# Substitutions in an antibody Fv against the transcriptional activator HlyU

This site on HlyU, a transcriptional activator from a Candidatus Competibacteraceae bacterium, posed a mixed chemical problem. Hydrophobic side chains and exposed backbone lay among glutamines and charges of both signs. A binder had to cover the nonpolar surface while offering partners to any polar groups it shielded from water.

Target sequence: MAIGSLFKKFLGAGASTPPAAETVDYNGYQIQPQPKQQGGQFVTAGIIRKTIGEQLKEQTFIRADTHTSFDDACAHSVRKAQQIIDEQGDRLFEH

Starting Fv: VH: DVQLQESGPGLVKPSQSLSLTCTVTGYSITSGNSWNWIRQFPGNELEWMGYIDHKGDTSYNPSLKSRISITRDTSKNQFFLQLNPVTTEDTATYYCARMSSLNEMLDYWGQGTLVTVSA VL: DIKMTQSPSLMSASPGEKVTMTCSASSSVVIVYWYQQKPRSSPKPWIYLGSPYTSGVPARFSGSGSGTSYSLTISSMEAEDAATYYCQQNPEGTATFGAGTKLEIK

Predicted starting complex, target first:
């Protein structure tokens, strides 16, 4: 499920699509932080991608952590994604 | 196929300890996510009790913090609830459940086990 | 702590009726989760970010809302939709549930 599509549904009518940051390569995975803006705060969120068996796998994540800075939210989103990758490996795509 | 199953005594006396086991199959409890206990009272209210995560770190509902302990045995892929001491107000159906580290949904639940606390 | 208040506690709907139930939070929340529970069964993941959580959740279910006010909608009631629905949110790693809305078929 693409993170941008989830953001639009979650935020409802009138909500803007939050900005996205550059992808980060980590242990063969690609992490795209996409913090969601909620009022004056940014929520931890992003997409983890990896090509497995010639198919690109994607998995979205969103956590209820908030940040006042977009840059802090991006950094935190990357760290959370790295933690998920370290814990689960390719099984993170088996949801 | 991830499955969770609660087991333990269905009847406990007041002032004693409640002990339950959750047996997990199809997913290692050390491979991620958090492993939770939730209870449902006779009036159908749900209460999150606490979790143990993949590293063995715990978090507890503050209302239970003086009485609750969650532990695990990784060699058996099980985690445990201890609630001590109990009163009749602890009568409930007890569930174990997995919370996804991706989205924080409680995505897999056991079938539940009724525990009655009665003299 | 954030309180989740669900309304109504009990409702009925005829087949084909649009159903809307609400979940109000005592302060602003980011994500609200919905679960369906039938008698003698555990709660099942149902609605996440406004959409069915799995393909097993019928497309007639949707969620909406923001801030302190959230709702679950069934576009056209079916008999199998009779169940209790719980909303939940996760402040600081703790799960907090509403008291549930019991939905009956007329």
């Amino acid at each position: 499920m693409a993170i941008g599509s989830l953001f639009k549904k979650f935020l409802g009518a009138g909500a803007s699509t939050p900005p996205a940051a550059e992808t980060v390569d980590y242990n063969g995975y690609q992490i795209q932080p996409q913090p969601k803006q909620q009022g004056g705060q940014f929520v931890t969120a992003g997409i983890i991608r990896k090509t497995i068996g010639e198919q690109l796998k994607e998995q979205t994540f969103i956590r209820a952590d908030t940040h006042t800075s977009f840059d802090d939210a991006c950094a935190h989103s990357v760290r959370k994604a790295q933690q998920i990758i370290d814990e689960q490996g390719d099984r993170l795509f088996e949801h | 196929d991830v499955q969770l199953q609660e087991s333990g005594p269905g009847l406990v006396k007041p002032s004693q300890s409640l002990s339950l086991t959750c047996t997990v199959t199809g997913y290692s409890i050390t491979s991620g996510n958090s492993w939770n206990w939730i209870r449902q009272f006779p009036g159908n209210e749900l209460e999150w009790m606490g979790y143990i995560d993949h590293k063995g770190d715990t978090s507890y509902n503050p209302s239970l913090k003086s009485r609750i302990s969650i532990t695990r045995d990784t060699s058996k892929n099980q985690f445990f609830l201890q609630l001590n001491p109990v009163t009749t107000e602890d009568t409930a159906t007890y569930y174990c459940a997995r919370m996804s580290s991706l989205n924080e949904m409680l995505d897999y639940w056991g079938q539940g086990t009724l525990v009655t606390v009665s003299a | 702590d954030i309180k989740m208040t669900q309304s109504p506690s009990l409702m009925s709907a005829s087949p084909g009726e649009k159903v809307t139930m609400t979940c109000s939070a005592s302060s602003s929340v980011v994500i609200v989760y919905w679960y369906q529970q039938k008698p003698r069964s555990s709660p099942k993941p149902w609605i996440y970010l406004g959409s069915p959580y799995t393909s097993g959740v019928p497309a007639r279910f949707s969620g909406s809302g923001s801030g302190t006010s959230y709702s679950l909608t069934i576009s056209s009631m079916e008999a199998e939709d009779a169940a209790t629905y719980y909303c939940q949110q996760n402040p600081e790693g703790t799960a907090t549930f509403g008291a549930g809305t019991k939905l009956e078929i007329k």

All structures and binding effects described here were computed, not measured. Residues are numbered sequentially along each chain, without an antibody numbering scheme.

In the starting model, heavy-chain L102 in CDR-H3 lay against target Q59, F61, I84 and H95, and its backbone hydrogen-bonded to that of target I62. Heavy-chain S101 and E104 engaged target R63, while CDR-H1 and CDR-H2 met the helical residues R91 and E87 of the target. Light-chain I31, Y48 and L49 gathered around target I62.

## Trial 1: heavy-chain L102F

Heavy-chain L102F lowered predicted affinity relative to the starting design. Phenylalanine kept the backbone hydrogen bond to target I62 and reached target Q88 and L92, but lost leucine's contact with F61. Light-chain V30 also picked up target Q38. The larger, flat ring probably fitted this hydrophobic patch less well, despite its wider reach.

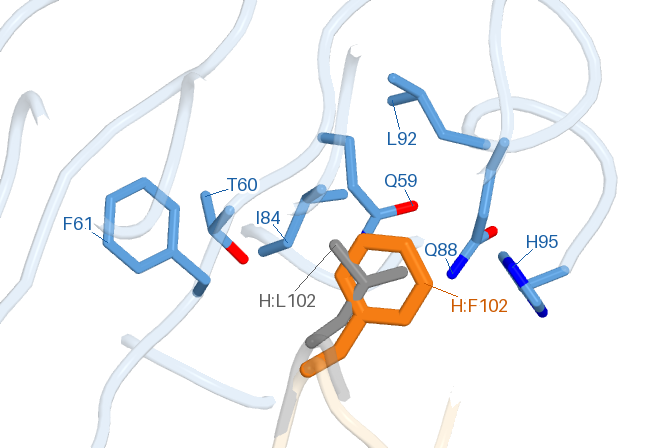
Heavy-chain L102F near target Q59, F61, I84, Q88 and L92, with the old side chain in gray, the new one in orange and target residues in blue. Dashes in these pictures mark polar contacts in a single prediction; the description keeps to bonds found in a majority of the models.

## Trial 2: heavy-chain N33H + light-chain T94P

The pair heavy-chain N33H + light-chain T94P ranked lower than the start. Histidine, like asparagine, only grazed target Q88, and light-chain position 94 had no stable target contact in either form. Elsewhere, heavy-chain H54 lost its hydrogen bond to target E87, while light-chain L49 gained contact with target K36. The lost bond may have mattered, but neither substitution could be singled out.

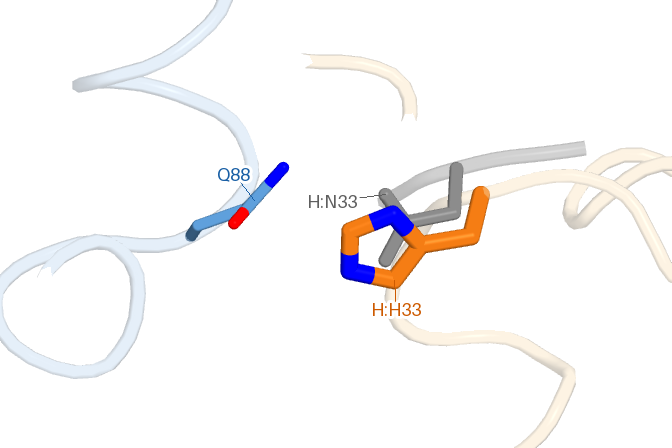
Heavy-chain N33H beside target Q88.

## Trial 3: heavy-chain G26Y+Y27L

With heavy-chain G26Y+Y27L, the modelled interface deteriorated. These CDR-H1 residues had held target R91 through a hydrogen bond from the glycine backbone and contact with the tyrosine. Afterwards the bond was gone, and leucine scarcely reached R91. Glycine permits unusual backbone angles, and an aromatic ring makes a good partner for arginine, so either loss could have been responsible.

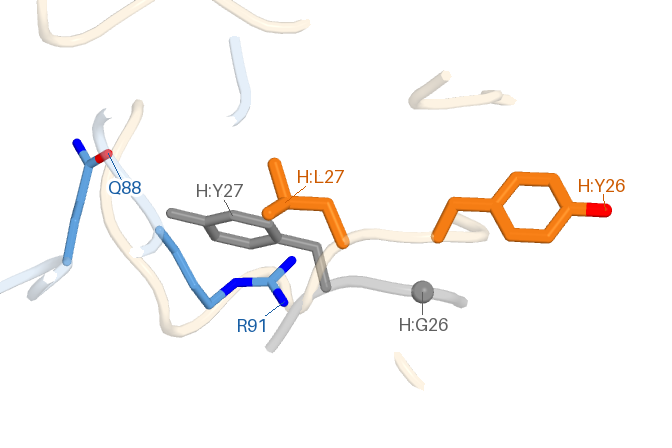
Heavy-chain G26Y+Y27L with target Q88 and R91.

## Trial 4: light-chain V29I+G50E

Predicted affinity rose sharply with light-chain V29I+G50E, and this design became the current lead. Neither position, in CDR-L1 and CDR-L2 respectively, held a persistent target contact before or after. The only addition was between light-chain V30 and target Q38, which hardly explained so large a gain. Altered loop shape or longer-range electrostatics may have contributed, and the credit belonged to the pair.

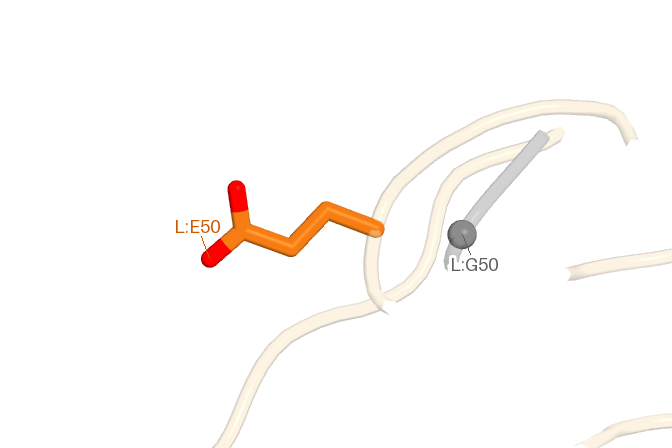
Light-chain G50E, with no target residue close enough to be drawn.

## Trial 5: heavy-chain S28Y+N103V

Heavy-chain S28Y+N103V was predicted to diminish binding compared with the current lead. Position 28 in CDR-H1 remained at the fringe of target R91. In CDR-H3, valine settled against target I62, which asparagine had only brushed. That hydrophobic pairing looked reasonable, so the contacts left the decline unexplained.

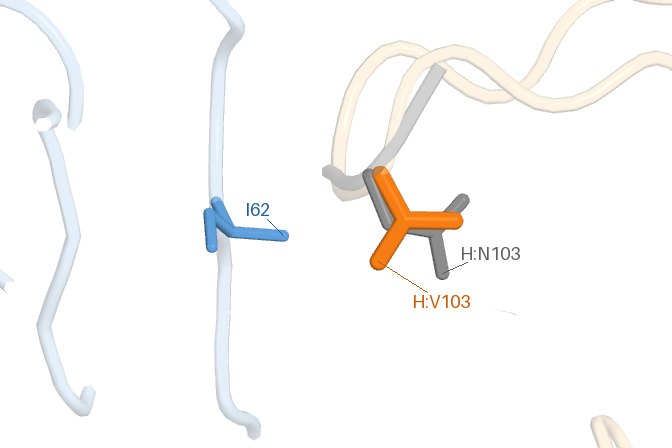
Heavy-chain N103V next to target I62.

## Trial 6: heavy-chain R98Y

Heavy-chain R98Y ranked far lower than the current lead. Arginine, at the base of CDR-H3, had made only marginal contact with target H95. Tyrosine hydrogen-bonded to target E87, and the Fv shifted, bringing heavy-chain S101 against target Q83, I84 and E87. Heavy-chain G26 and Y27 lost target R91, and heavy-chain H54 lost its bond to E87. The arginine therefore seemed to support the binding orientation while contributing little direct contact.

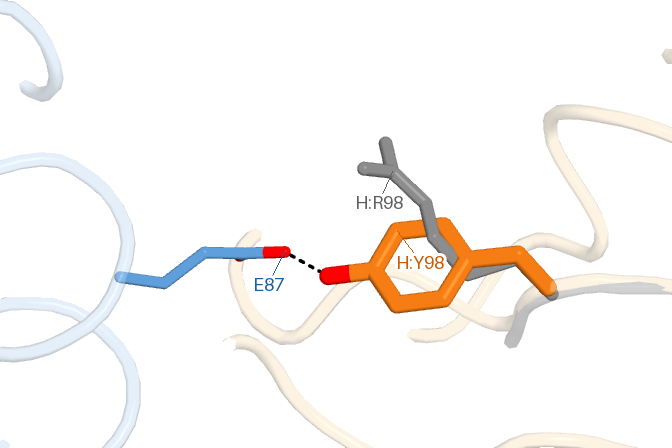
Heavy-chain R98Y and target E87, with the old binder laid onto the new pose.

## Trial 7: light-chain S51F

Light-chain S51F was predicted to boost binding and was carried forward with V29I+G50E. Neither serine nor phenylalanine at this CDR-L2 position touched the target consistently in this comparison. The substitution added nonpolar bulk to a loop already at the interface, but no change in contacts accounted for the gain.

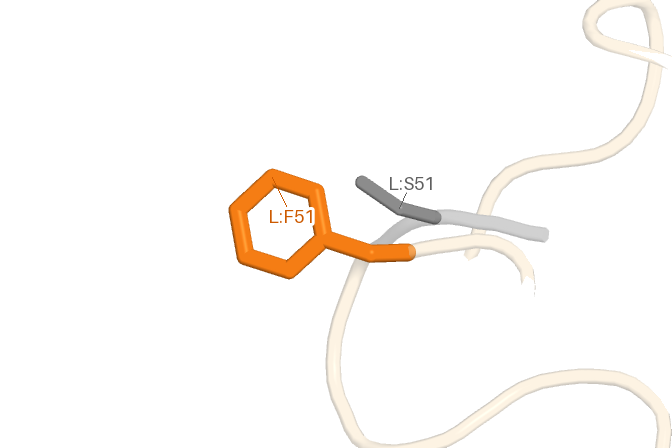
Light-chain S51F, with no target residue near enough to appear.

## Trial 8: heavy-chain S59Y

Heavy-chain S59Y left predicted affinity essentially unchanged and was not kept. This CDR-H2 position had no lasting target contact with either side chain, which suggested that the added ring was tolerated but found no partner.

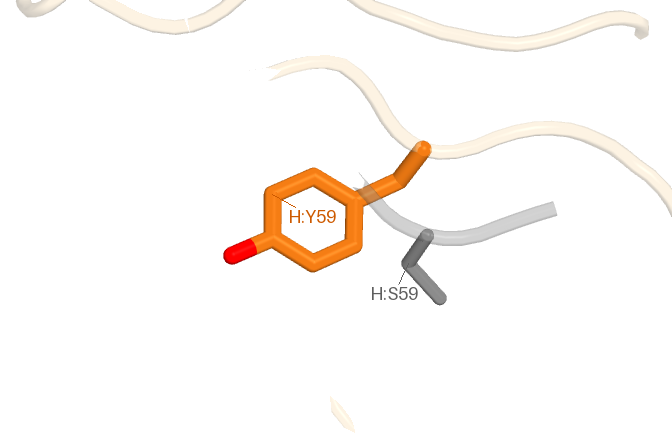
Heavy-chain S59Y, with no target residue within drawing range.

## Trial 9: heavy-chain G32K+H54N

The modelled interface deteriorated markedly with heavy-chain G32K+H54N. Lysine leaned against target E87, which glycine had hardly reached, but formed no salt bridge. Asparagine gave up both the packing and the hydrogen bond that histidine had made with E87. Heavy-chain N33 also lost a hydrogen bond to target Q88 that was present in the current lead, although light-chain Y48 gained one to target T60. Disruption of the polar contacts along the target helix was a plausible cause.

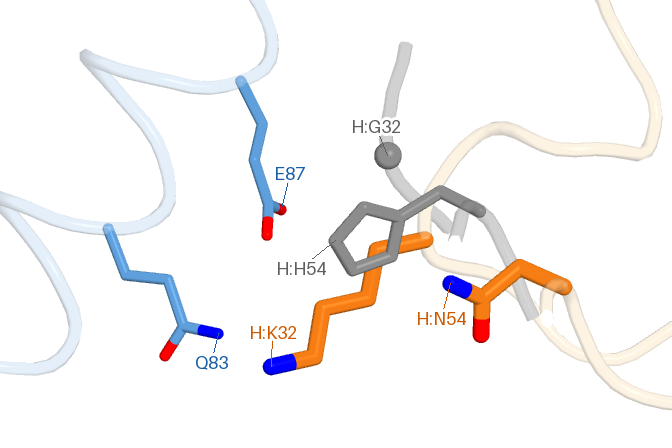
Heavy-chain G32K+H54N with target Q83 and E87.

## Trial 10: heavy-chain G32Y+L102K

Predicted affinity fell steeply with heavy-chain G32Y+L102K. Tyrosine rested against target Q88, replacing glycine's faint contact with E87. Lysine retained target Q59, F61 and the backbone bond to I62, but left I84 and hydrogen-bonded to the backbone of target L92. Heavy-chain G26 and Y27 released target R91, and heavy-chain N33 lost its bond to Q88. Both a charge in hydrophobic surroundings and extra bulk in CDR-H1 could have been costly.

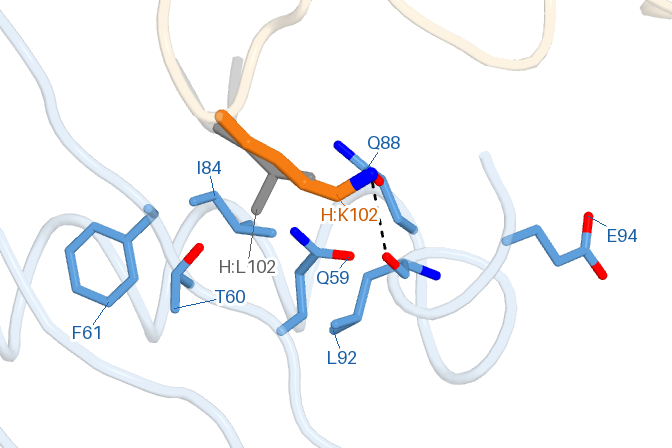
Heavy-chain L102K among target Q59, F61, I84 and L92.

## Trial 11: heavy-chain N33T+H54R

The design with heavy-chain N33T+H54R ranked lower. Arginine replaced histidine's hydrogen bond to target E87 with a salt bridge, and light-chain E50 formed another with target K36. Threonine, however, lost asparagine's hydrogen bond to target Q88. That loss, or the cost of accommodating arginine, may have outweighed the new charge pairs.

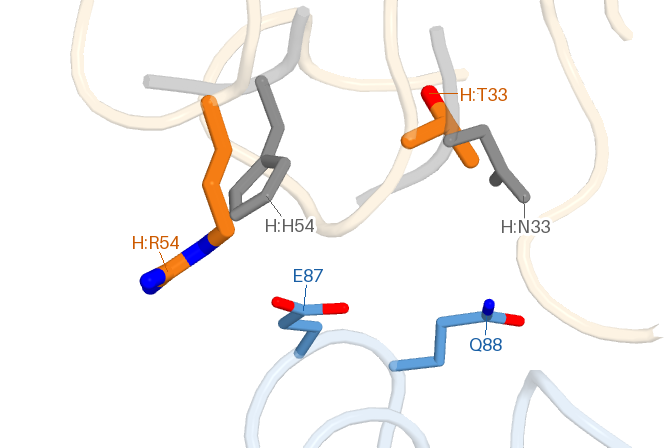
Heavy-chain N33T+H54R alongside target E87 and Q88.

## Trial 12: heavy-chain N33E

Heavy-chain N33E was predicted to diminish binding greatly. Glutamate still hydrogen-bonded to target Q88 and added a bond to target H95, so the contacts alone did not explain the drop. One possibility was that a carboxylate paid heavily for shedding water here, especially in the neighborhood of target E87.

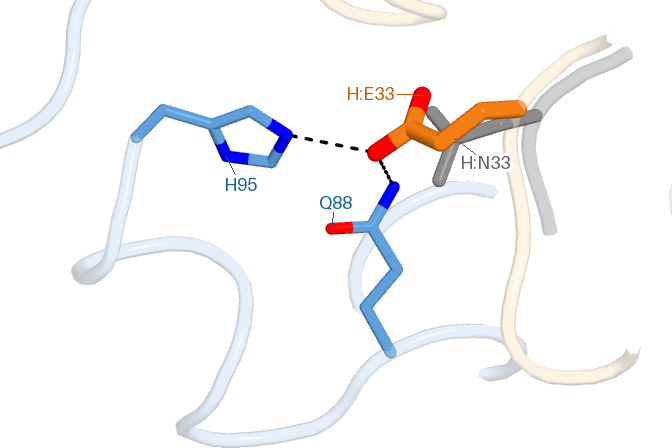
Heavy-chain N33E with target Q88 and H95.

## Trial 13: light-chain L49T

Light-chain L49T ranked about level with the current lead, which was retained. Leucine in CDR-L2 had touched target K36 and I62, whereas the smaller threonine held no stable contact. Those leucine contacts apparently contributed little on balance.

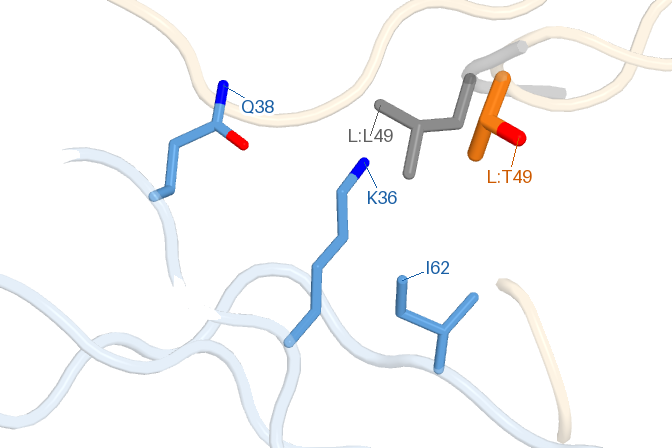
Light-chain L49T near target K36, Q38 and I62.

## Trial 14: light-chain T54S+E92K

With light-chain T54S+E92K, the modelled interface improved, and both substitutions entered the current lead. Neither position, in CDR-L2 and CDR-L3 respectively, engaged the target steadily before or after, but light-chain E50 gained a salt bridge to target K36. An indirect effect through loop positioning or charge distribution seemed likely. The same bridge had appeared in trial 11, so it did not guarantee a gain.

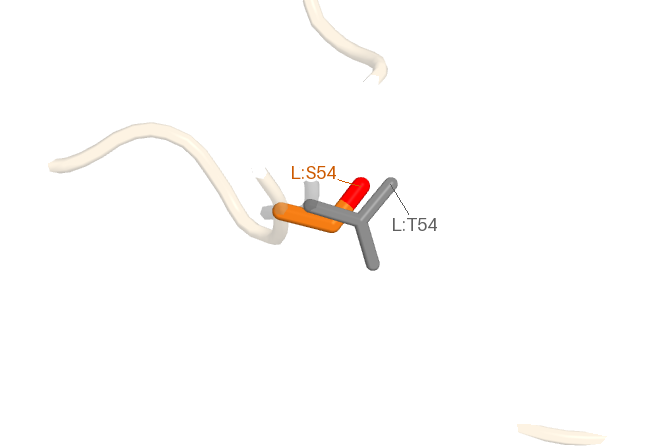
Light-chain T54S, with no target residue close enough to show.

## Trial 15: heavy-chain S31T+L102F

Predicted affinity fell with heavy-chain S31T+L102F. Serine had only skimmed target E87 and Q88, whereas threonine sat against Q88 and hydrogen-bonded to target R91. Phenylalanine kept leucine's contacts, this time including target F61, and added L92. Meanwhile, heavy-chain G26 and Y27 lost R91, and heavy-chain N33 lost its bond to Q88. This exchange in CDR-H1 may have been unfavorable, although L102F alone had already ranked lower in an earlier background.

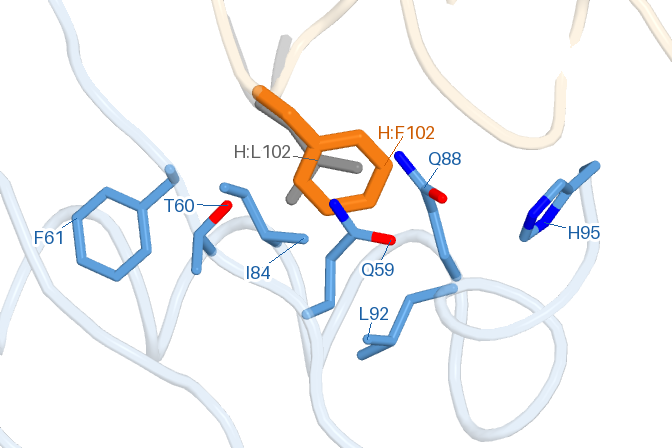
Heavy-chain L102F amid target Q59, F61, I84 and L92.

## Trial 16: heavy-chain L102I

Heavy-chain L102I ranked below the current lead. Isoleucine preserved the contacts with target Q59, F61 and I84 and the backbone bond to I62, and it also reached target H95. No lost contact explained the decline. Since isoleucine matches leucine in size but branches closer to the backbone, the position appeared sensitive to shape, a reading that also fitted the phenylalanine and lysine variants.

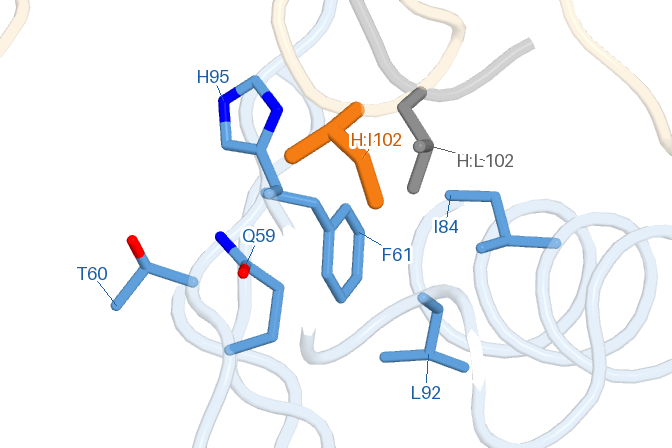
Heavy-chain L102I with target Q59, F61, I84 and H95.

## The final design

The best design carried light-chain V29I+G50E+S51F+T54S+E92K with the original heavy chain. It ranked far higher than the start, and its interface was predicted with confidence.

Final Fv: VH: DVQLQESGPGLVKPSQSLSLTCTVTGYSITSGNSWNWIRQFPGNELEWMGYIDHKGDTSYNPSLKSRISITRDTSKNQFFLQLNPVTTEDTATYYCARMSSLNEMLDYWGQGTLVTVSA VL: DIKMTQSPSLMSASPGEKVTMTCSASSSIVIVYWYQQKPRSSPKPWIYLEFPYSSGVPARFSGSGSGTSYSLTISSMEAEDAATYYCQQNPKGTATFGAGTKLEIK

None of the substituted positions had a steady target contact in the trial that changed it. In the final model, however, light-chain E50 formed a salt bridge with target K36, and light-chain L49 and F51 lay against that same lysine.

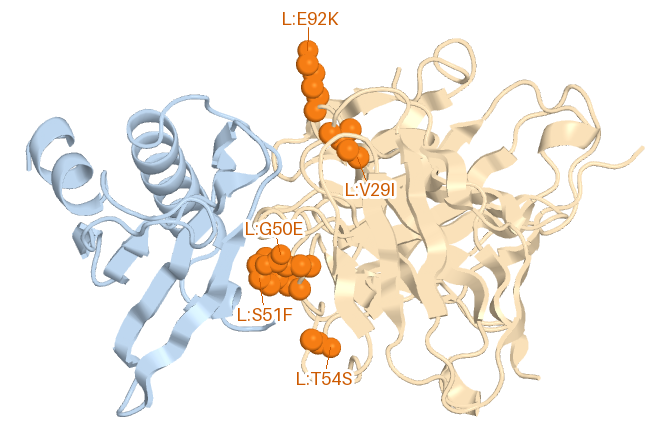
The whole final complex, with the target in pale blue, the binder in pale orange and side chains that differ from the start as orange spheres.

## What this target wants from a binder

The predictions favored leucine at heavy-chain 102, set against target Q59, F61 and I84 with its backbone bonded to I62. Beside it, heavy-chain S101 hydrogen-bonded to target R63, and acidic heavy-chain E104 paired with R63 and the A64 backbone, though neither binder position was varied. Along the target helix, the preferred arrangement kept heavy-chain G26 and aromatic Y27 at target R91, the neutral amide of heavy-chain N33 at target Q88, and heavy-chain H54 at target E87.

Light-chain V30, I31 and Y48 supplied nonpolar cover for target V43, I62, A64 and T66. The predicted gains all came from light-chain substitutions outside the established contacts, and they left an acidic E50 and an aromatic F51 beside target K36.

The predictions argued against phenylalanine or isoleucine at heavy-chain 102, glutamate at heavy-chain 33 and tyrosine in place of heavy-chain R98. Lysine at heavy-chain 102 and large side chains at heavy-chain 32 were also disfavored, though tested only in pairs. Designs that gained new contacts while giving up existing ones to target E87, Q88 or R91 consistently ranked lower.